Minibinder design against a DUF5655 domain-containing protein

The target is a DUF5655 domain-containing protein from Streptosporangiaceae.

Target sequence: MDLARHPLTDFEQCLVDAADDRGFNLTHLVKYYCELSHPDSHITCYLDRQRIPQNAIAVMIHPETDVTPLHTVHGLTVQSDLRHGSNMRRFPKRLHTGTKPIAYARLIQCADLSAFGRLLHALVPASTPRSRSFQAEGADP

Starting binder sequence: QNYPDRQFYVYYNKKDKGFYLTVFGYYGSTPYKDIDVKVKSKKAAMRYLLKNGFSEDDKDQLEDEYEDALEEAQQ

Predicted complex (target, then binder):
Amino acid sequence: MDLARHPLTDFEQCLVDAADDRGFNLTHLVKYYCELSHPDSHITCYLDRQRIPQNAIAVMIHPETDVTPLHTVHGLTVQSDLRHGSNMRRFPKRLHTGTKPIAYARLIQCADLSAFGRLLHALVPASTPRSRSFQAEGADP
Amino acid sequence: QNYPDRQFYVYYNKKDKGFYLTVFGYYGSTPYKDIDVKVKSKKAAMRYLLKNGFSEDDKDQLEDEYEDALEEAQQ
Repeated sequence: MDLARHPLTDFEQCLVDAADDRGFNLTHLVKYYCELSHPDSHITCYLDRQRIPQNAIAVMIHPETDVTPLHTVHGLTVQSDLRHGSNMRRFPKRLHTGTKPIAYARLIQCADLSAFGRLLHALVPASTPRSRSFQAEGADP
Repeated sequence: QNYPDRQFYVYYNKKDKGFYLTVFGYYGSTPYKDIDVKVKSKKAAMRYLLKNGFSEDDKDQLEDEYEDALEEAQQ
């Protein structure tokens, strides 16, 4: 990752730190996106760097993500249309306006840093769902 | 005063064995293609970008995109 070529702003650093606190590591950095990856779940999202000058938090999530739970999360706006960006290397690609397939995603707008944290929490499934419902040990004790 | 939501990439067209600079953007949620031009070099691509509202701050991103296209050309 080359911070000298695509340095983070102070606001971006705050967002990256908040993501790191939630297990999302900055794994790739280009002019357009910060790639944030959760290694345990293999979930990736992209912070849209083109919104940062307006102090806006826009996150590109996998286009096949079930967004039903996100509609109830305070401070999130789920965009209905999909959006393209050639550098979202871990996302599926399709034709856009050119002849090369490029990556596409669903855009989620976060009202503030707290909403960004709630989004990241919502993207990761519960870490131990089987420990809460062991069938062999789930007889009413 | 916001610059439009525009991004660029470079690709190699195997049919004519040429490198192309593509610029695209959005009007809200509606995409558009701004530029799709054959470029003979990274330097020529940078000149097109500068003429079309990009800046020297985009140089490192162009270098990354051009290197990716060079790798495509070797496949």

All structures and binding outcomes here are computed predictions, with no measurements behind them.

1. Gln7→Leu/Gln61→Leu makes the binder far less likely to bind, by the model. In the starting design, Gln7 on the first strand hydrogen bonds to target Tyr33 and Gln50, while Gln61 on the second helix bonds to target Asn87 and the backbone of target Lys31. Leucine side chains cannot make these bonds, which may be why the variant has no reliable placement. The starting design remains the baseline.

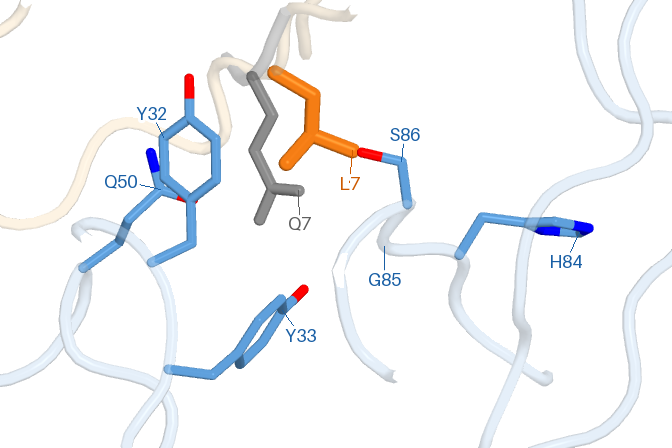
Gln7→Leu is overlaid on the earlier pose near target Tyr32, Tyr33 and Gln50, with the old side chain gray, the new one orange and target residues blue. The close-ups each come from a single predicted structure, whose polar contacts are dashed; a bond that most other predictions lack is treated as absent in the text.

2. Thr22→Asn/Lys40→Thr comes out ahead in the prediction and becomes the baseline. Binder Thr22, on the second strand, has no steady partner, whereas Asn22 hydrogen bonds to target Thr97. Binder loop position 40 makes no lasting contact either way. The longer reach of the amide plausibly explains the gain, though the substitutions are not tested separately and binder Tyr26 loses hydrogen bonds to target His84 and His96.

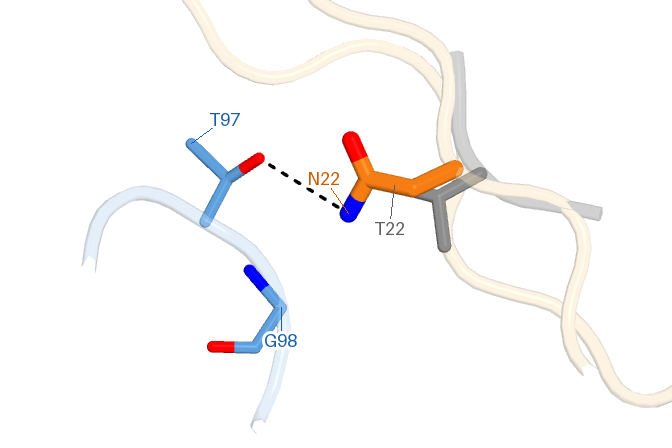
Thr22→Asn is shown beside target Thr97 and Gly98.

3. With Gln7→Val/Asn22→Gln, the modelled interaction gets much weaker. Valine cannot reproduce the hydrogen bonds from binder Gln7 to target Tyr33 and Gln50, and glutamine may be too long to meet target Thr97 as asparagine does. Either could be responsible, since the complex is too uncertain for its contacts to be read.

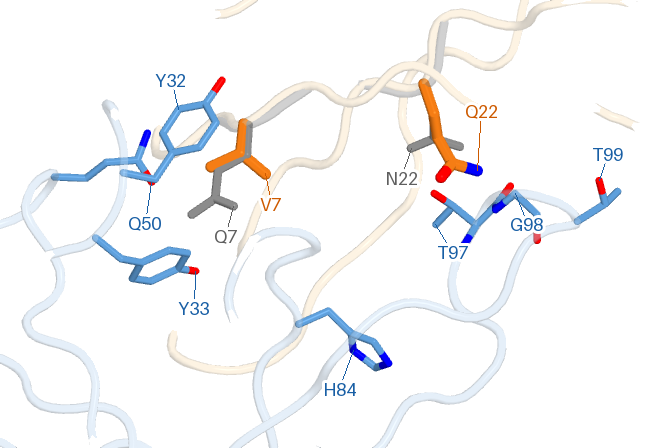
Gln7→Val/Asn22→Gln is laid onto the earlier pose, with target Tyr32, Tyr33, Gln50 and Thr97.

4. Asp57→Asn/Glu63→Arg leaves predicted binding about level and is not kept. On the binder's second helix, position 57 gives up a marginal contact with target Lys31. Position 63 trades a salt bridge to target Arg5 for a contact between like charges, and binder Asp60 loses its bonds to that arginine too. The lack of a clear penalty suggests that charge pairing with target Arg5 contributes little.

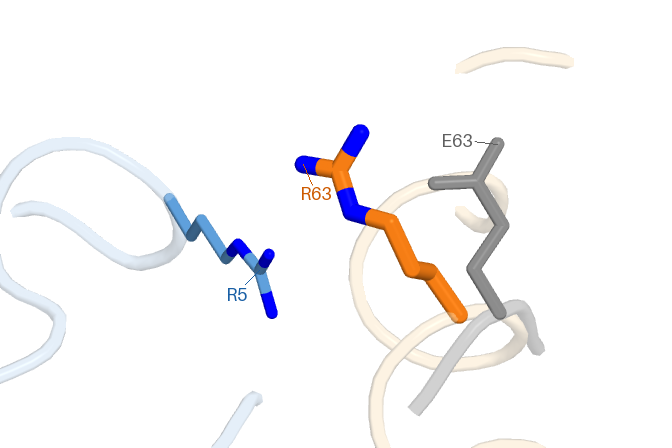
Glu63→Arg appears next to target Arg5.

5. Tyr48→Glu/Gln61→Asp is predicted to diminish binding sharply. Binder position 48, on the first helix, has no steady target contact before or after. Binder Gln61 lies against target Lys31 and Tyr32 and bonds to target Asn87, but the shorter, charged aspartate abandons these for a hydrogen bond to target His6. That exchange is a likely cost, although replacing Tyr48 could also disturb the binder's fold.

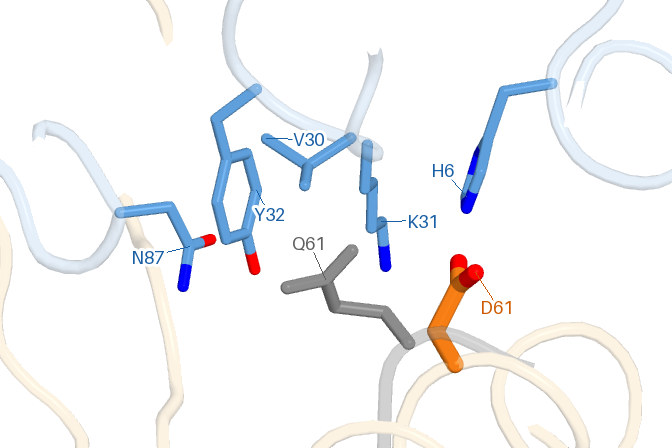
Gln61→Asp is drawn among target His6, Lys31, Tyr32 and Asn87.

6. Asp5→Gly/Asn22→Leu falls far behind in the prediction, with no dependable bound arrangement. In the baseline, binder Asp5 forms salt bridges with target Arg51 and Arg83. Glycine removes that charge and may loosen the first strand, while leucine removes the amide that bonds to target Thr97. Both losses could matter.

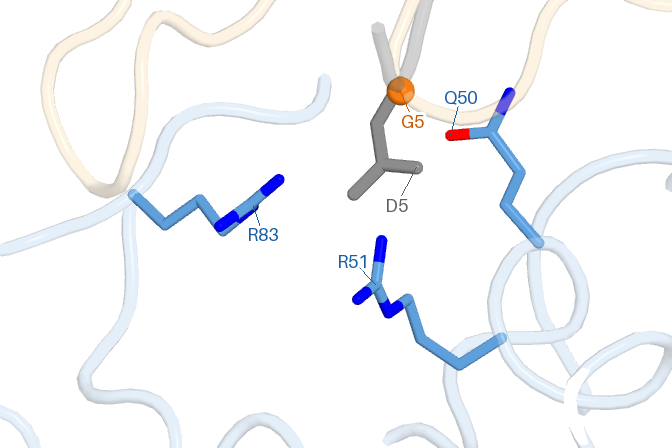
Asp5→Gly is superimposed on the earlier pose beside target Gln50, Arg51 and Arg83.

7. The design carrying Lys33→Ser/Glu65→Asn is much less likely to bind, by the model. Binder Lys33, on the third strand, rests against target Thr97 in the baseline, and binder Glu65 hydrogen bonds to target Asn87. Both replacements are shorter and may fail to reach, but no trustworthy pose is available to confirm this.

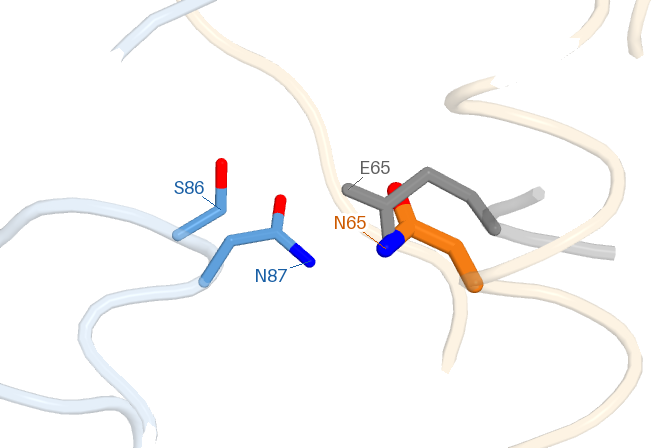
Glu65→Asn is shown with target Ser86 and Asn87.

8. Gln7→Tyr/Gln61→Asn greatly weakens the modelled interaction and leaves the binder's position unresolved. Both new side chains can hydrogen bond, so polarity alone seems insufficient. Tyrosine may be too bulky beside target Tyr32 and Tyr33, or asparagine too short to span target Lys31 and Asn87.

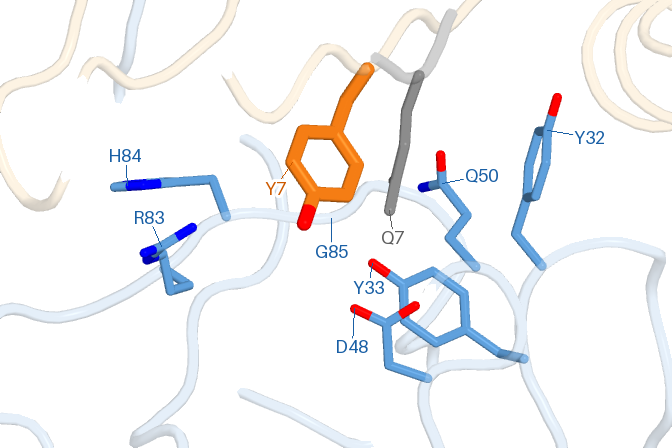
Gln7→Tyr appears with target Tyr32, Tyr33 and Gln50.

9. Phe19→Ile/Asp64→Glu is predicted to boost binding, and both substitutions join the baseline. Their own contacts do not explain why: binder position 19 has no steady target partner, and Glu64 loses the bonds Asp64 makes with target Arg5 and His6. Elsewhere, binder Tyr9 gains hydrogen bonds to target Thr97 and the Gly98 backbone, and binder Tyr11 settles against target Thr99. A better fit along this loop may outweigh the losses, which include a backbone bond from binder Phe8 to target Tyr32.

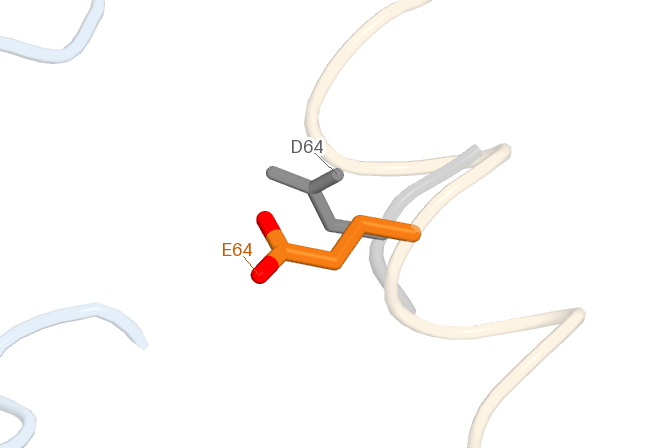
Asp64→Glu is shown with the old binder laid onto the new pose and no target residue near enough to draw.

10. With Pro4→Leu/Asn13→Ile, the design comes out far behind in the prediction and cannot be placed with confidence. Binder Pro4 only grazes target Gln50 and Arg51, as binder Asn13 does target Thr99, so lost contacts hardly explain the drop. Proline may shape the approach to the first strand, or hydrophobic side chains may suit these polar margins poorly.

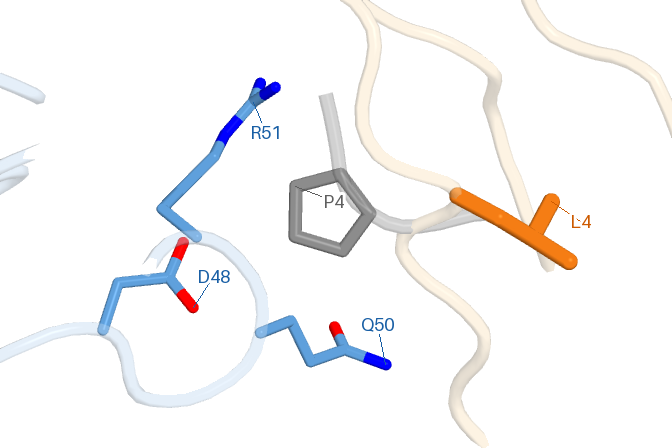
Pro4→Leu is overlaid on the earlier pose near target Asp48, Gln50 and Arg51.

11. Pro4→Asp/Asn22→Thr makes the modelled interaction weaker. In the baseline, binder Asn22 lies against target Thr97 and bonds to its side chain and backbone, while threonine scarcely reaches it. This supports a preference for asparagine, but other costs are possible. Binder Asp4 finds no steady partner, its neighbor Asp5 now sits near the like charge of target Asp48, and binder Glu72 loses its salt bridge to target Lys100.

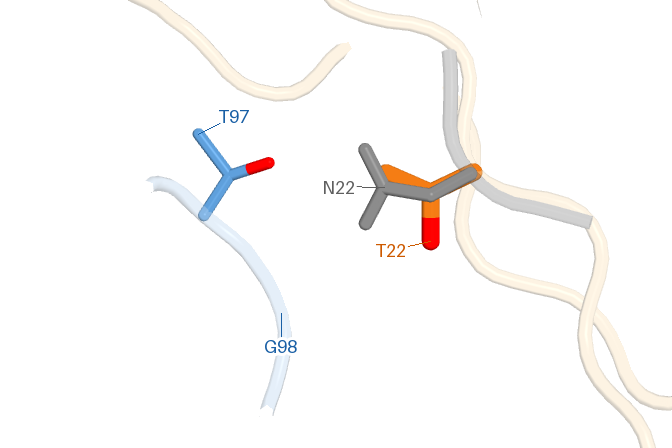
Asn22→Thr is drawn beside target Thr97 and Gly98.

12. Asp58→Glu/Glu65→Asn is predicted to diminish binding greatly. Binder Glu58 keeps the hydrogen bond to target Tyr32 but loses the salt bridge to target Lys31, despite its unchanged charge. Binder position 65 gives up its bond to target Ser86 and merely brushes target Asn87. Binder Asn22 and Phe24 also stop resting on target Thr97, so side-chain length on this helix may affect how the sheet sits.

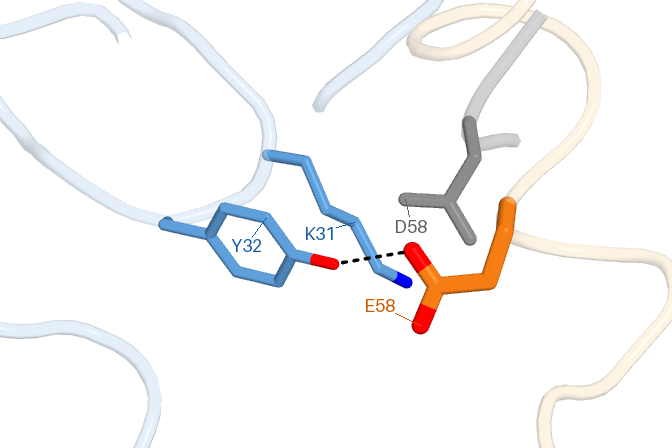
Asp58→Glu is shown with target Lys31 and Tyr32.

13. Asn2→His/Asn52→Arg is more likely to bind, by the model, and is carried forward as the baseline. Neither position 2, near the binder's amino terminus, nor position 52, on its first helix, holds a steady target contact before or after. The contacts leave this gain unexplained; an effect on the binder's own conformation or charge is possible.

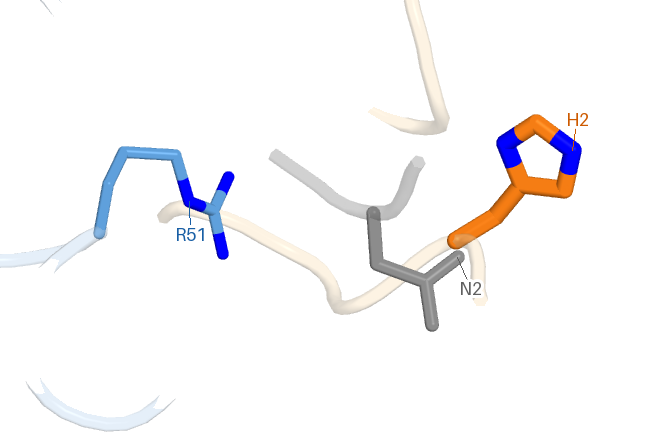
Asn2→His appears with target Arg51.

14. The modelled interaction becomes far weaker with Tyr11→Asn/Phe24→Lys, and no convincing complex emerges. In the baseline, binder Tyr11 lies along target Gly98, Thr99 and Lys100, while binder Phe24 nestles among target His84, His96, Thr97 and Ile102. Removing both rings probably sacrifices much of this packing, and lysine would put a charge where a nonpolar face fits.

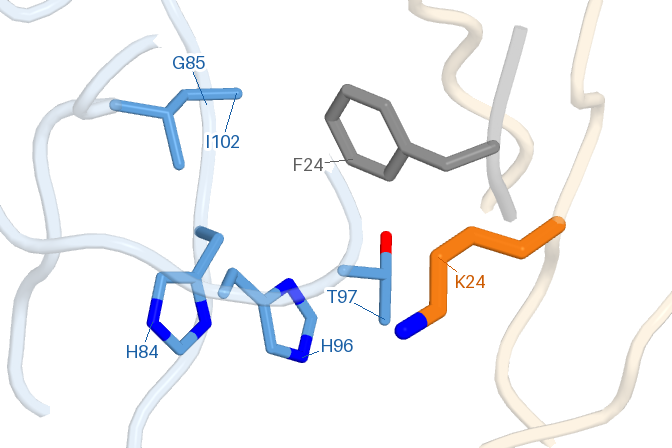
Phe24→Lys is drawn among target His84, His96, Thr97 and Ile102.

15. Ile19→Phe/Gln61→Met lands far behind the baseline in the prediction. Binder Gln61, which by now bonds to target Ser86 and touches Asn87, gives way to a methionine lying against target Lys31 and Tyr32. Binder Tyr9 loses its bonds to target Thr97 and Gly98. Position 19 still has no steady target contact, but those Tyr9 bonds appear in the design that introduces Ile19, so the reversion may share the blame with the lost amide.

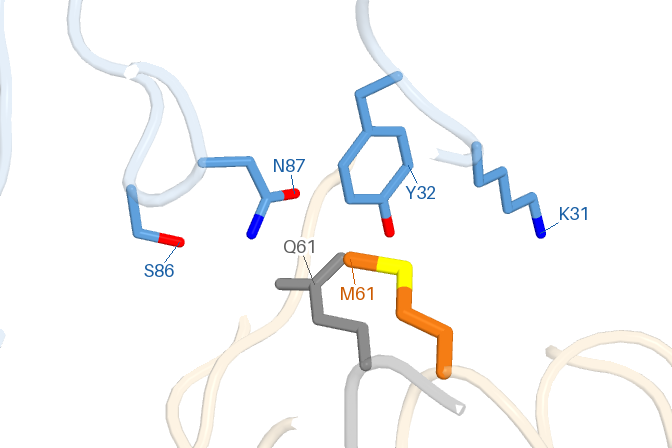
Gln61→Met is shown with target Lys31, Tyr32, Ser86 and Asn87.

16. By the model, Phe8→Val/Asn13→His leaves the binder much less likely to bind. Both first-strand positions advance from glancing contacts to hydrogen bonds: Val8 through its backbone to target Tyr32, and His13 to target Thr99. However, binder Tyr9 again loses its bonds to target Thr97 and Gly98, and binder Tyr11 lifts off that glycine. The new bonds apparently do not compensate for this change in seating.

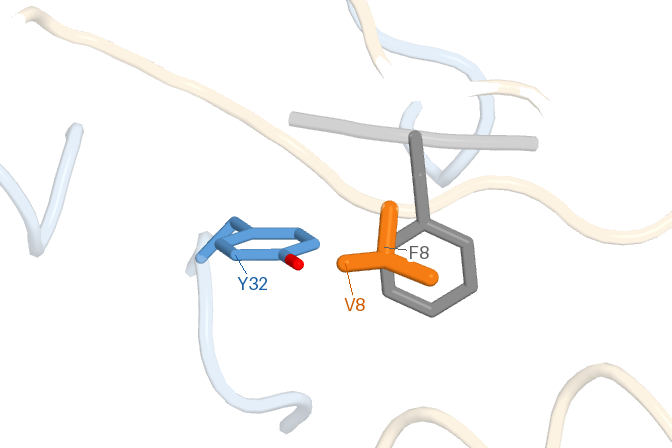
Phe8→Val appears beside target Tyr32.

17. Phe24→Ile/Asp60→Ser is predicted to diminish binding severely, leaving no reliable pose. Isoleucine stays hydrophobic but lacks the flat ring that binder Phe24 sets against target His84 and His96. Serine may also lose the contacts of binder Asp60 with target Arg5 and His6. The ring is the likelier cause, since other designs tolerate losses around target Arg5, but its effect is not isolated.

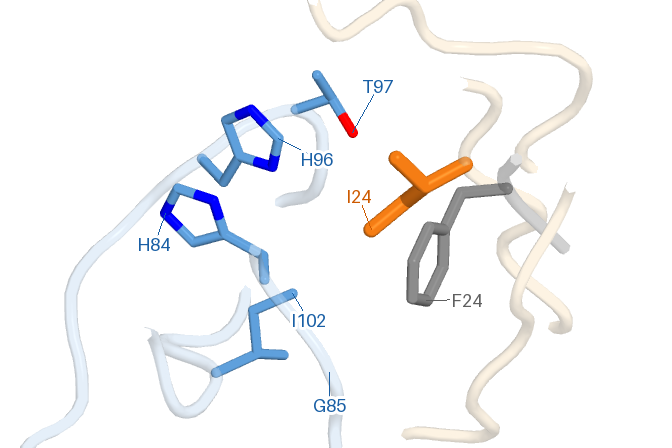
Phe24→Ile is shown with target His84, His96, Thr97 and Ile102.

The best overall is design 13, which carries Asn2→His/Phe19→Ile/Thr22→Asn/Lys40→Thr/Asn52→Arg/Asp64→Glu. It comes out far ahead of the starting binder in the prediction, and its interface is modelled with confidence.

Final binder sequence: QHYPDRQFYVYYNKKDKGIYLNVFGYYGSTPYKDIDVKVTSKKAAMRYLLKRGFSEDDKDQLEEEYEDALEEAQQ

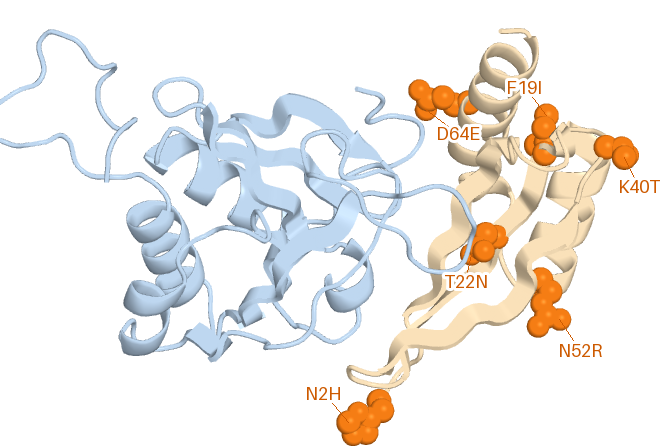
The final complex shows the target in pale blue and the binder in pale orange, with side chains that differ from the start as orange spheres.

The predictions favor a binder whose sheet fits closely against the target loop from His96 to Ile102. That means aromatic residues at binder positions 9, 11 and 24, with Tyr9 also supplying hydrogen bonds, and asparagine at 22 to engage target Thr97. Binder Lys33 and Glu72 meet the same loop, while binder Tyr26 lies against target Arg83.

Elsewhere, the predictions favor polar side chains of particular lengths. Binder Asp5 pairs with target Arg51 and Arg83, binder Gln7 with target Tyr33 and Gln50, and binder Asp58 with target Lys31. Binder Gln61 and Glu65 both bond to target Ser86. Salt bridges to target Arg5 appear dispensable. Binder His2, Ile19 and Arg52 are worth retaining, although direct contacts do not account for their possible benefit.

Because every design pairs its substitutions, these single-position preferences remain inferences. The predictions argue against removing the binder's rings at 8, 11 and 24, replacing Pro4 or the glutamines at 7 and 61, shortening Glu65, or making polar contact residues hydrophobic. Even an added hydrogen bond looks like a poor trade when binder Tyr9 loses its hold on target Thr97 and Gly98.